Biochemist: The target is a STAS/SEC14 domain-containing protein from Xanthocytophaga, possibly just one domain of it, and the binder is a 65-residue minibinder.

Target sequence: MKEIAALKKEGFDIPFVKFLLRKDNVLIMEWKGFVKADLIKEAHEKALSVIKENNVTGLVEDVVNFTGPFTEVNQWFISYWVPAALKVGLKKAGVLMSSSYFTQLSVEQLKENPEFKRLGLGYRIFGEMNKATDWLLEGVTVR

Starting binder: MSRLTRLMAAEVKDMIDAAREVYPKFRRAVRKRGGKNAEKNRRNLARMRREIRSYLRTYRALLRA

A model of the two together, with the target as the first chain:
């Protein structure tokens, strides 16, 4: 597994998100702390480039250490990011769930939104990374 | 207070503000439904309040640093 990028807030030493690419081509976005909507969107713009350049079909949103809500970003995911991600080849996204209840609510509100469901991105919540990656790799036959 | 501590405090304040926006909307939504899932919803609201109190403690601690 290789860290291929990290984004930092101005003035902070620790990244708020790391981009980790596995040898099996699963992309992991590993989040830390509370992240404002603009930075979530910036990170997801970079994710589109990574997905396209590496032909990524499976993504893990690792929100174990994410805190607070991101609900205001959900409509942006639905109207823009998910369609764009599907267009560049993404098929499935797994969420490795946070202990923050506000984060859990933001994820559930997205997952249960009928417009989101109609977009056709595979989307599931997990408690363990290995279960997420196993699911993302089902039916993937490339070496 | 150091520059890093000021930035950390501002971040926690932004998180508190975001949580305070979400909480009353969620409370209104679940109370409108009535009895079904009422106990689950009451527990979830209590967890949200505890989480906000935890954020406030962190914020106050950073302001004293």

What is the site like?

Structural biologist: The structures and binding effects discussed here are all computed, not measured. The target offers loops bearing F12, F34, T67, P69 and the lysines K9 and K36, beside a helix carrying Y101, F102 and L105. The binder's first helix runs along the loops and reaches the target's F102, while its second helix meets both Y101 and F102.

Biochemist: If E11N, M15L and N44S are made in the binder, would you call the result stronger or weaker?

Structural biologist: Stronger, by prediction. On the first helix, N11 hydrogen-bonds to the target's K9 where glutamate makes a salt bridge, and L15 stays against target F34 and T67 but leaves G68. On the second, S44 preserves the hydrogen bond and packing with target Y101. The binder's R47 also gains a hydrogen bond to the target backbone at S99, and its Y55 reaches target T67. Shorter side chains may let the helices settle more snugly, though no single change can take the credit. This mutant becomes the running best.

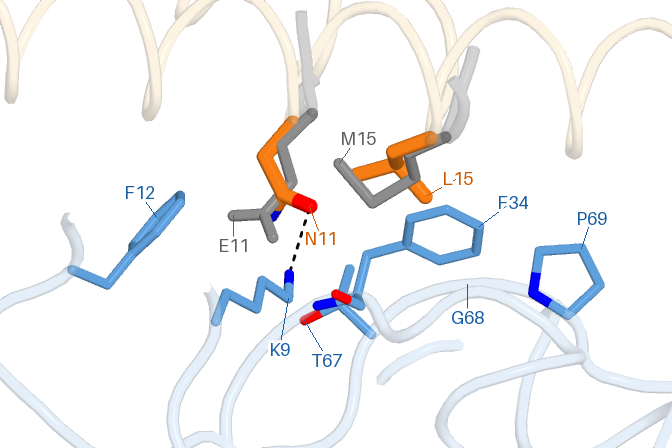
M15L and E11N near target K9, F34 and T67, with old side chains gray, new ones orange and target residues blue. Each close-up shows one of several predicted models, with close polar atoms joined by dashes; a bond that most other predictions lack is treated as absent in the text.

Biochemist: What's the binding verdict on I52K with Y55L?

Structural biologist: Unfavorable: much weaker predicted binding. In the running best, both second-helix residues lie against the target's F102, and Y55 also touches its T67. The mutant cannot be placed reliably. Putting a charge beside that phenylalanine while removing an aromatic neighbor plausibly spoils its nonpolar surroundings.

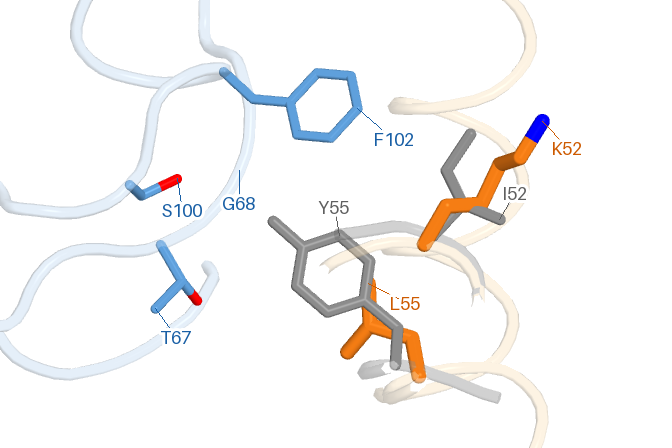
I52K and Y55L beside target T67 and F102.

Biochemist: I need a binder at least as good as the running best. Does L7A with A19S clear that bar?

Structural biologist: Yes, it is predicted to match it. On the first helix, A7 still touches target G11 and F12, S19 still meets target F102, and N11 adds contact with target F12. The leucine's bulk seems dispensable, but a tie is not carried forward.

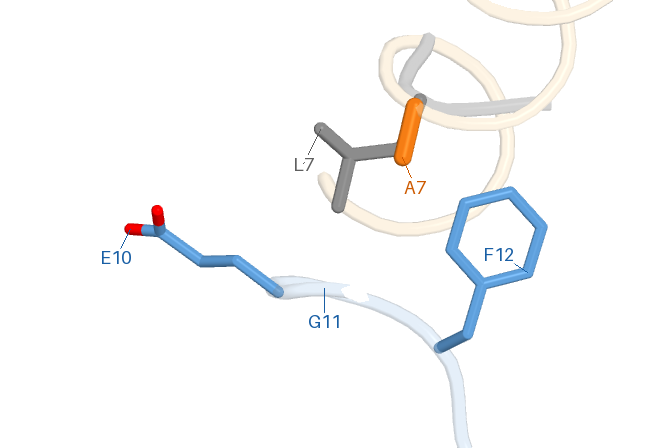
L7A beside target G11 and F12.

Biochemist: Does D14Q with A19L do anything to binding at all?

Structural biologist: Yes, it is expected to weaken it greatly. The binder's D14 rests on target F34 and forms a salt bridge with K36, while its A19 sits against target F102. No dependable pose emerges for the mutant. The lost charge or an awkward fit for leucine could be responsible, and I can't separate them.

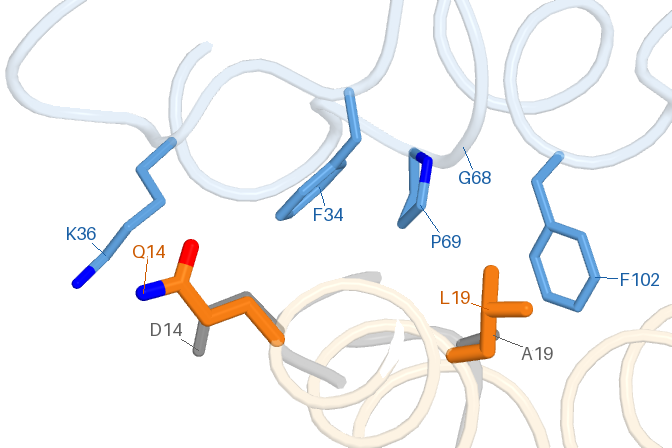
D14Q and A19L with target F34, K36 and F102.

Biochemist: Sort the mutant with L4K, L7Y and E51I into one of three bins: stronger binder, weaker binder, or no change.

Structural biologist: Weaker binder, by a wide predicted margin. Beforehand, the binder's L4 and L7 cover target F12, and its E51 lies along target S100, Y101 and F102, hydrogen-bonding to the Y101 backbone. The new arrangement is too uncertain to describe, but an isoleucine side chain cannot make that bond, which may contribute.

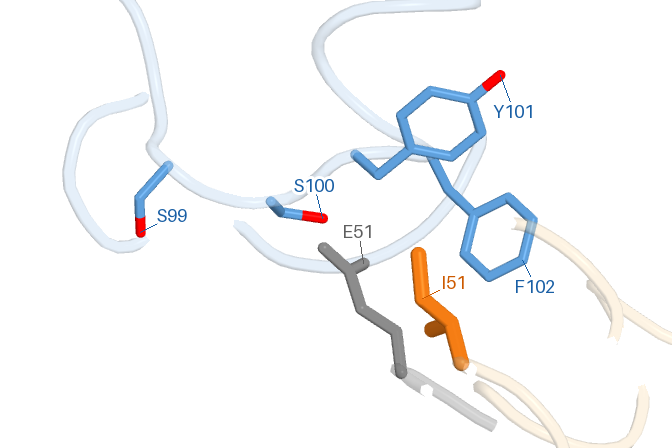
E51I beside target S100, Y101 and F102.

Biochemist: Relative to the running best, would L7A, A19S and R47K be expected to raise or lower binding?

Structural biologist: Neither; predicted binding stays about level. K47, on the second helix, keeps arginine's contact with target Y101 but drops the hydrogen bond to S99. S19 still touches target F102. A7 retains only target F12, a ring that the binder's L4 leaves and its N11 picks up. The lost hydrogen bond appears to matter little.

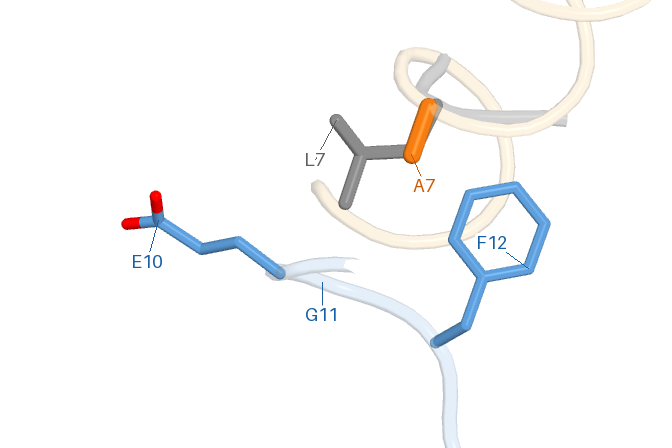
L7A near target E10, G11 and F12.

Biochemist: With S44G and E51D, would you call the binder stronger or weaker?

Structural biologist: Weaker, as modelled. G44 loses serine's hydrogen bond and only grazes target Y101. D51 loses the bond to that tyrosine's backbone and hardly reaches target S100, Y101 or F102. Aspartate keeps the charge but is one carbon shorter, so reach may matter, although the glycine could share the blame.

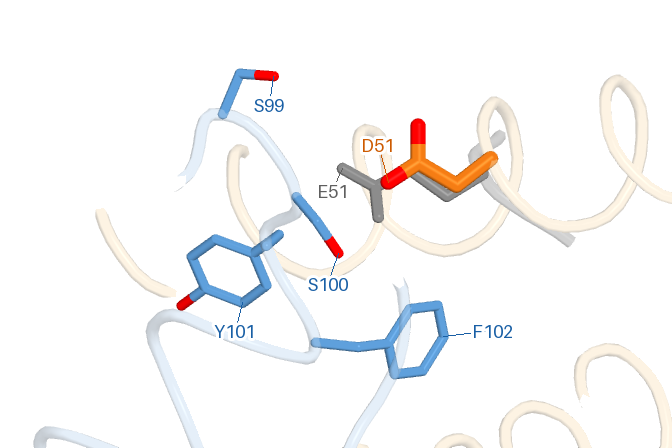
E51D beside target S100, Y101 and F102.

Biochemist: What's the verdict on M8E with P24A?

Structural biologist: Favorable: stronger predicted binding. Both are on the first helix, where position 8 only brushes target F12 and position 24 has no lasting target contact, before or after. The contacts don't explain the gain: the binder's D14 even loses its salt bridge to target K36, and its F26 leaves target L105. Proline disrupts helical hydrogen bonding, so alanine may steady the helix, but neither change is tested alone. Both join the running best.

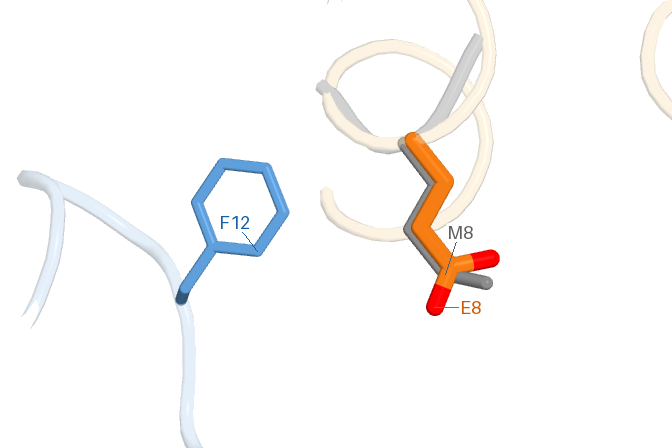
M8E near target F12.

Biochemist: Does the mutant with L7K, D14P and E51K at least match the running best?

Structural biologist: No, it is predicted to fall far short, and its placement is unresolved. It replaces the leucine on target G11 and F12, the aspartate on target F34 and K36, and the glutamate bonded to target Y101. Proline may distort the first helix, and lysine cannot accept a backbone hydrogen bond as glutamate can.

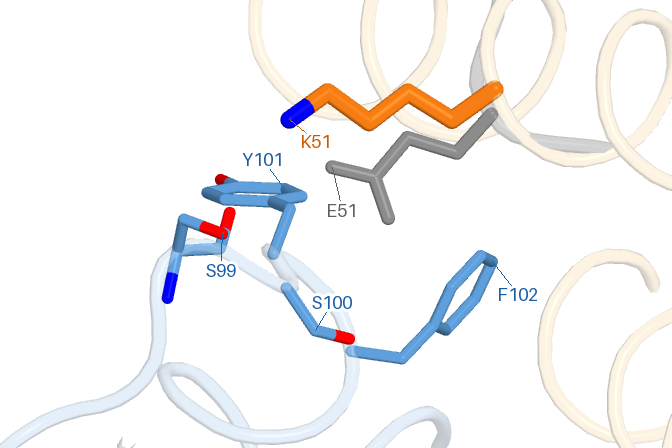
E51K near target Y101 and F102, with the mutant laid onto the earlier design's pose.

Biochemist: Do A19V, E51K and Y55F together do anything to binding?

Structural biologist: Yes, they sharply weaken it in the prediction. V19 touches target P69 as well as F102, but K51 keeps only its packing on target Y101, losing the backbone bond and F102. F55, lacking the hydroxyl, holds target F102 but loses T67. The binder's L4, D14 and V22 also slip off target F12, F34 and F102, respectively, suggesting a disturbance along the whole interface.

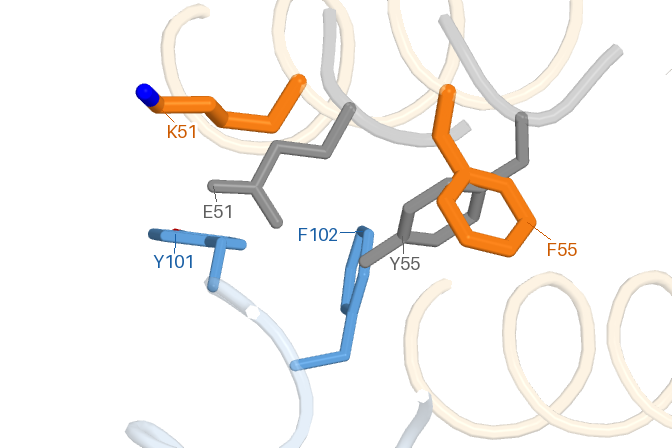
E51K and Y55F near target Y101 and F102, with the old binder laid onto the new pose.

Biochemist: Which bin takes A19S, A29K and R47K: stronger, weaker, or no change?

Structural biologist: No change, computationally. S19 and K47 preserve the contacts with target F102 and Y101, respectively, and position 29 on the first helix stays clear of the target. The binder's D14 regains its salt bridge to target K36, while its N11 loses a hydrogen bond that the running best makes to the target's F34 backbone.

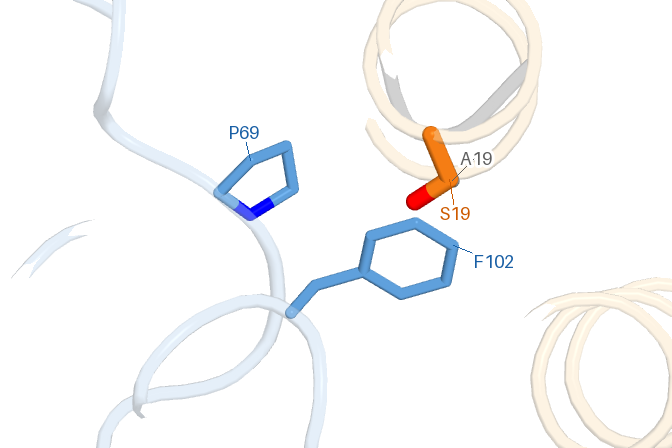
A19S beside target P69 and F102.

Biochemist: Should D14E, A18S and A19M raise or lower binding relative to the running best?

Structural biologist: Neither; it is expected to stay similar. Along the first helix, E14 largely withdraws from target F34 and K36, S18 keeps alanine's place on target F34 and P69, and M19 remains on target F102. The binder's E51 trades packing on target Y101 for a hydrogen bond to S100, and its Y55 leaves target F102. Since methionine fits, size alone cannot explain the mutants with leucine or valine at 19.

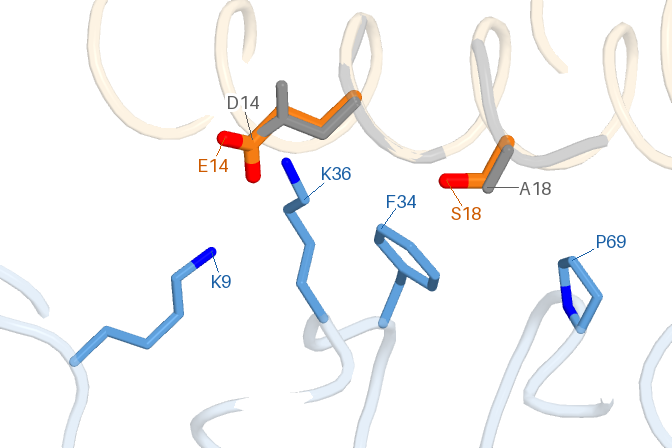
A18S and D14E with target F34, K36 and P69.

Biochemist: If A38G and R47K are made, is the binder stronger or weaker?

Structural biologist: Neither; the prediction is comparable to before. Position 38 on the second helix is off the interface either way, and lysine offers target Y101 a long, positively charged side chain much as arginine does.

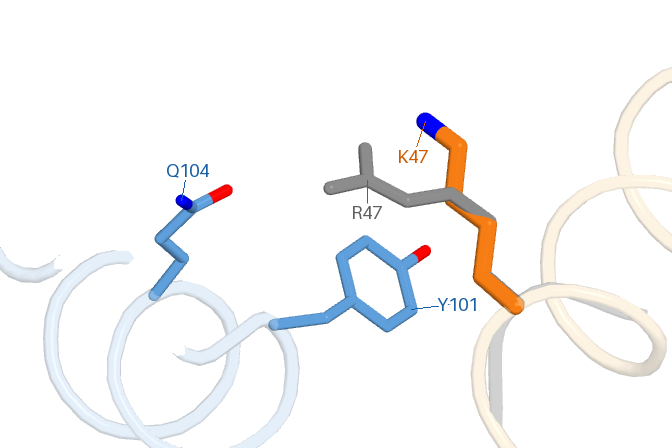
R47K beside target Y101 and Q104.

Biochemist: What's the binding verdict on L4K with R47K?

Structural biologist: Indifferent: no real change is predicted. Early in the first helix, K4 exchanges leucine's packing on target F12 for a salt bridge with target D13, perhaps an even trade. K47 stays on target Y101. This makes L4K a less likely cause of the earlier drop with L7Y and E51I.

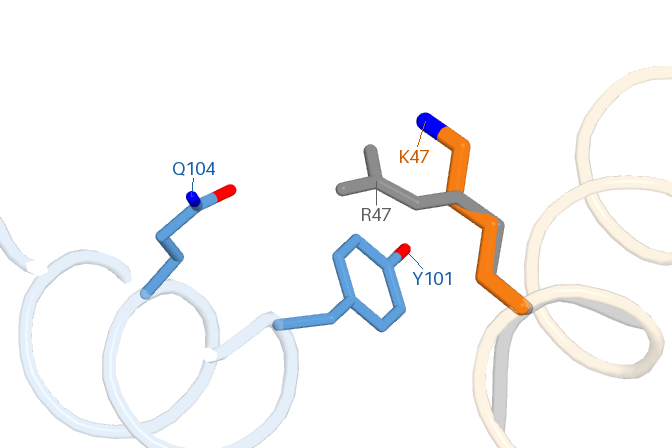
R47K with the target's Y101 and Q104.

Biochemist: Is the mutant with R3S and I52Q at least as good as the running best?

Structural biologist: Yes, it is computed to be about equal. Position 3 gives up only a glancing touch on target G11, and Q52 lies against target F102 as isoleucine does. The binder's D14 gains a salt bridge to target K36, and its E51 a hydrogen bond to target S100. Position 52 apparently tolerates an uncharged polar side chain.

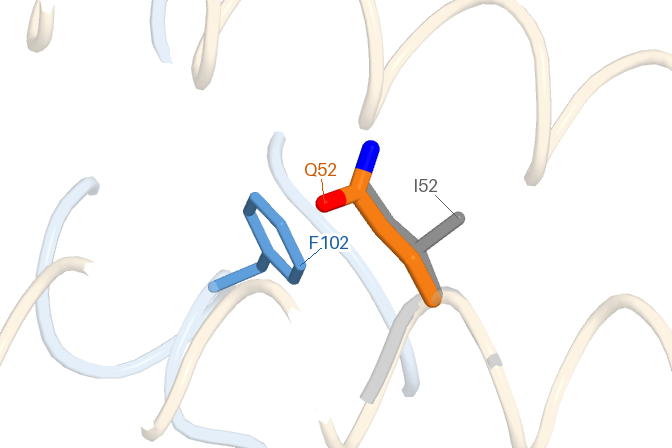
I52Q beside target F102.

Biochemist: Do Y23E, K32R and R64A affect binding at all?

Structural biologist: Not really, they are predicted to be neutral. Positions 23 and 32 on the first helix and 64 on the second make no persistent contact with the target in either form, which probably explains their tolerance.

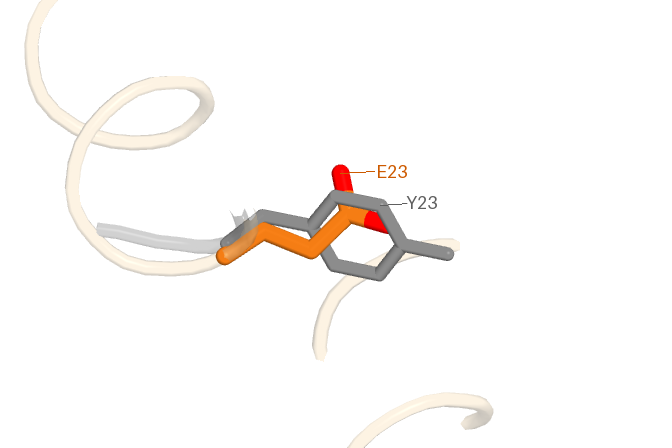
Y23E, with no target residue close enough to be drawn.

Biochemist: How would you sort L7F, D14E and E51L: stronger, weaker, or no change?

Structural biologist: Weaker, and greatly so in the prediction. F7 keeps the contacts with target G11 and F12, and E14 keeps target F34 and K36, adding a salt bridge. L51 still lies against target Y101 and F102 but has no backbone hydrogen bond. The binder's N11 also loses its bond to target F34, and its S44 stops packing against target Y101. With D14E tolerated elsewhere, I suspect that packing at 51 cannot replace the polar bond, though L7F may contribute.

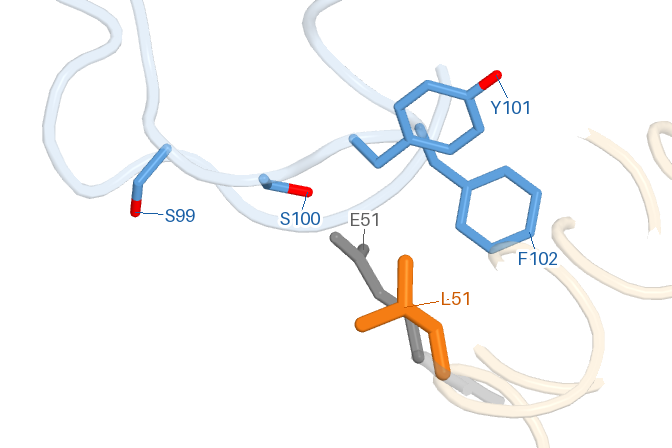
E51L beside target S100, Y101 and F102.

Biochemist: Would R47H with M48L be expected to raise or lower binding?

Structural biologist: Neither; modelled binding is about the same. On the second helix, H47 stays on target Y101, and L48 holds target Y101 and F102 but not L105, which the binder's F26 now touches. The binder's S44 lets go of target Y101, while its Y23 reaches target F102 and its D14 forms the salt bridge with target K36. These shifts may offset one another.

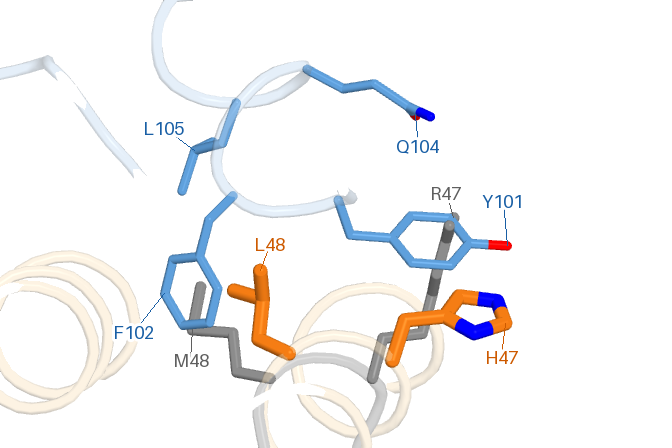
M48L and R47H with target Y101, F102 and L105.

Biochemist: If A19G, R47M and I52V are made, would you call the result stronger or weaker?

Structural biologist: Much weaker, by prediction. In the running best, A19 and I52 flank target F102 and R47 leans on target Y101; the mutant has no trustworthy pose to compare. Trimming both neighbors of the phenylalanine may leave it poorly enclosed, and glycine can loosen a helix, but the three changes can't be disentangled.

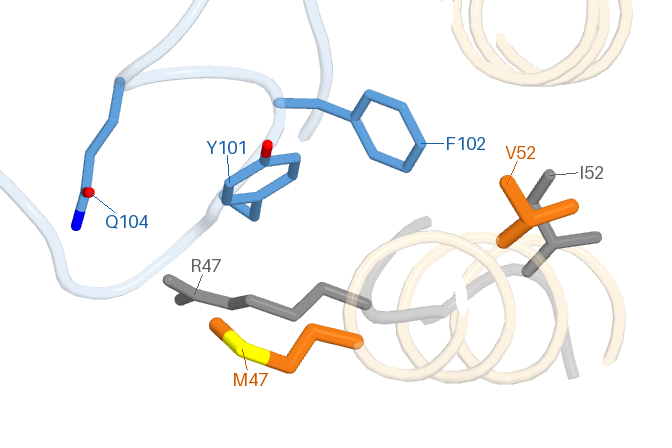
R47M and I52V near target Y101, F102 and Q104.

Biochemist: Which design is best overall?

Structural biologist: The one carrying E11N, M15L and N44S together with M8E and P24A. It is predicted to bind far better than the start, with a confidently modelled interface.

Final binder: MSRLTRLEAANVKDLIDAAREVYAKFRRAVRKRGGKNAEKNRRSLARMRREIRSYLRTYRALLRA

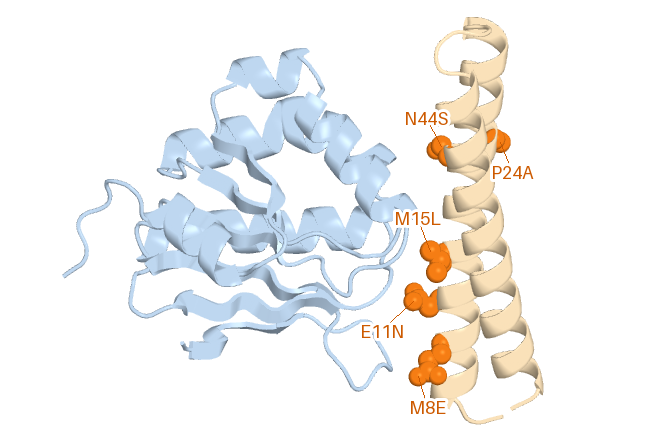
The whole final complex, with the target pale blue, the binder pale orange and side chains that differ from the start as orange spheres.

Biochemist: So what does this target want from a binder?

Structural biologist: The predictions favor a mostly nonpolar enclosure for the target's F102, built from the binder's A19, V22, M48, I52 and Y55. Serine or methionine at 19, leucine at 48 and glutamine at 52 are tolerated. Beside that, they favor glutamate at binder position 51, long enough to hydrogen-bond to the target's Y101 backbone. Every mutant replacing E51 or Y55 fares worse, though always with other changes present. The target's Y101 also suits a small hydrogen-bonding serine at binder position 44, and arginine, lysine or histidine at 47.

Along the target's loops, they favor the binder's N11 for hydrogen bonds and its L15 and a small residue at 18 against target F34, on a helix probably better off without proline. Binder positions 4 and 7 accept lysine and alanine, respectively, and the salt bridge to target K36 looks optional, although every design that holds up keeps an acidic residue at 14. The combinations to avoid are those that shorten or remove the acid at 51, put lysine at 52 while removing the ring at 55, or trim 19 and 52 together.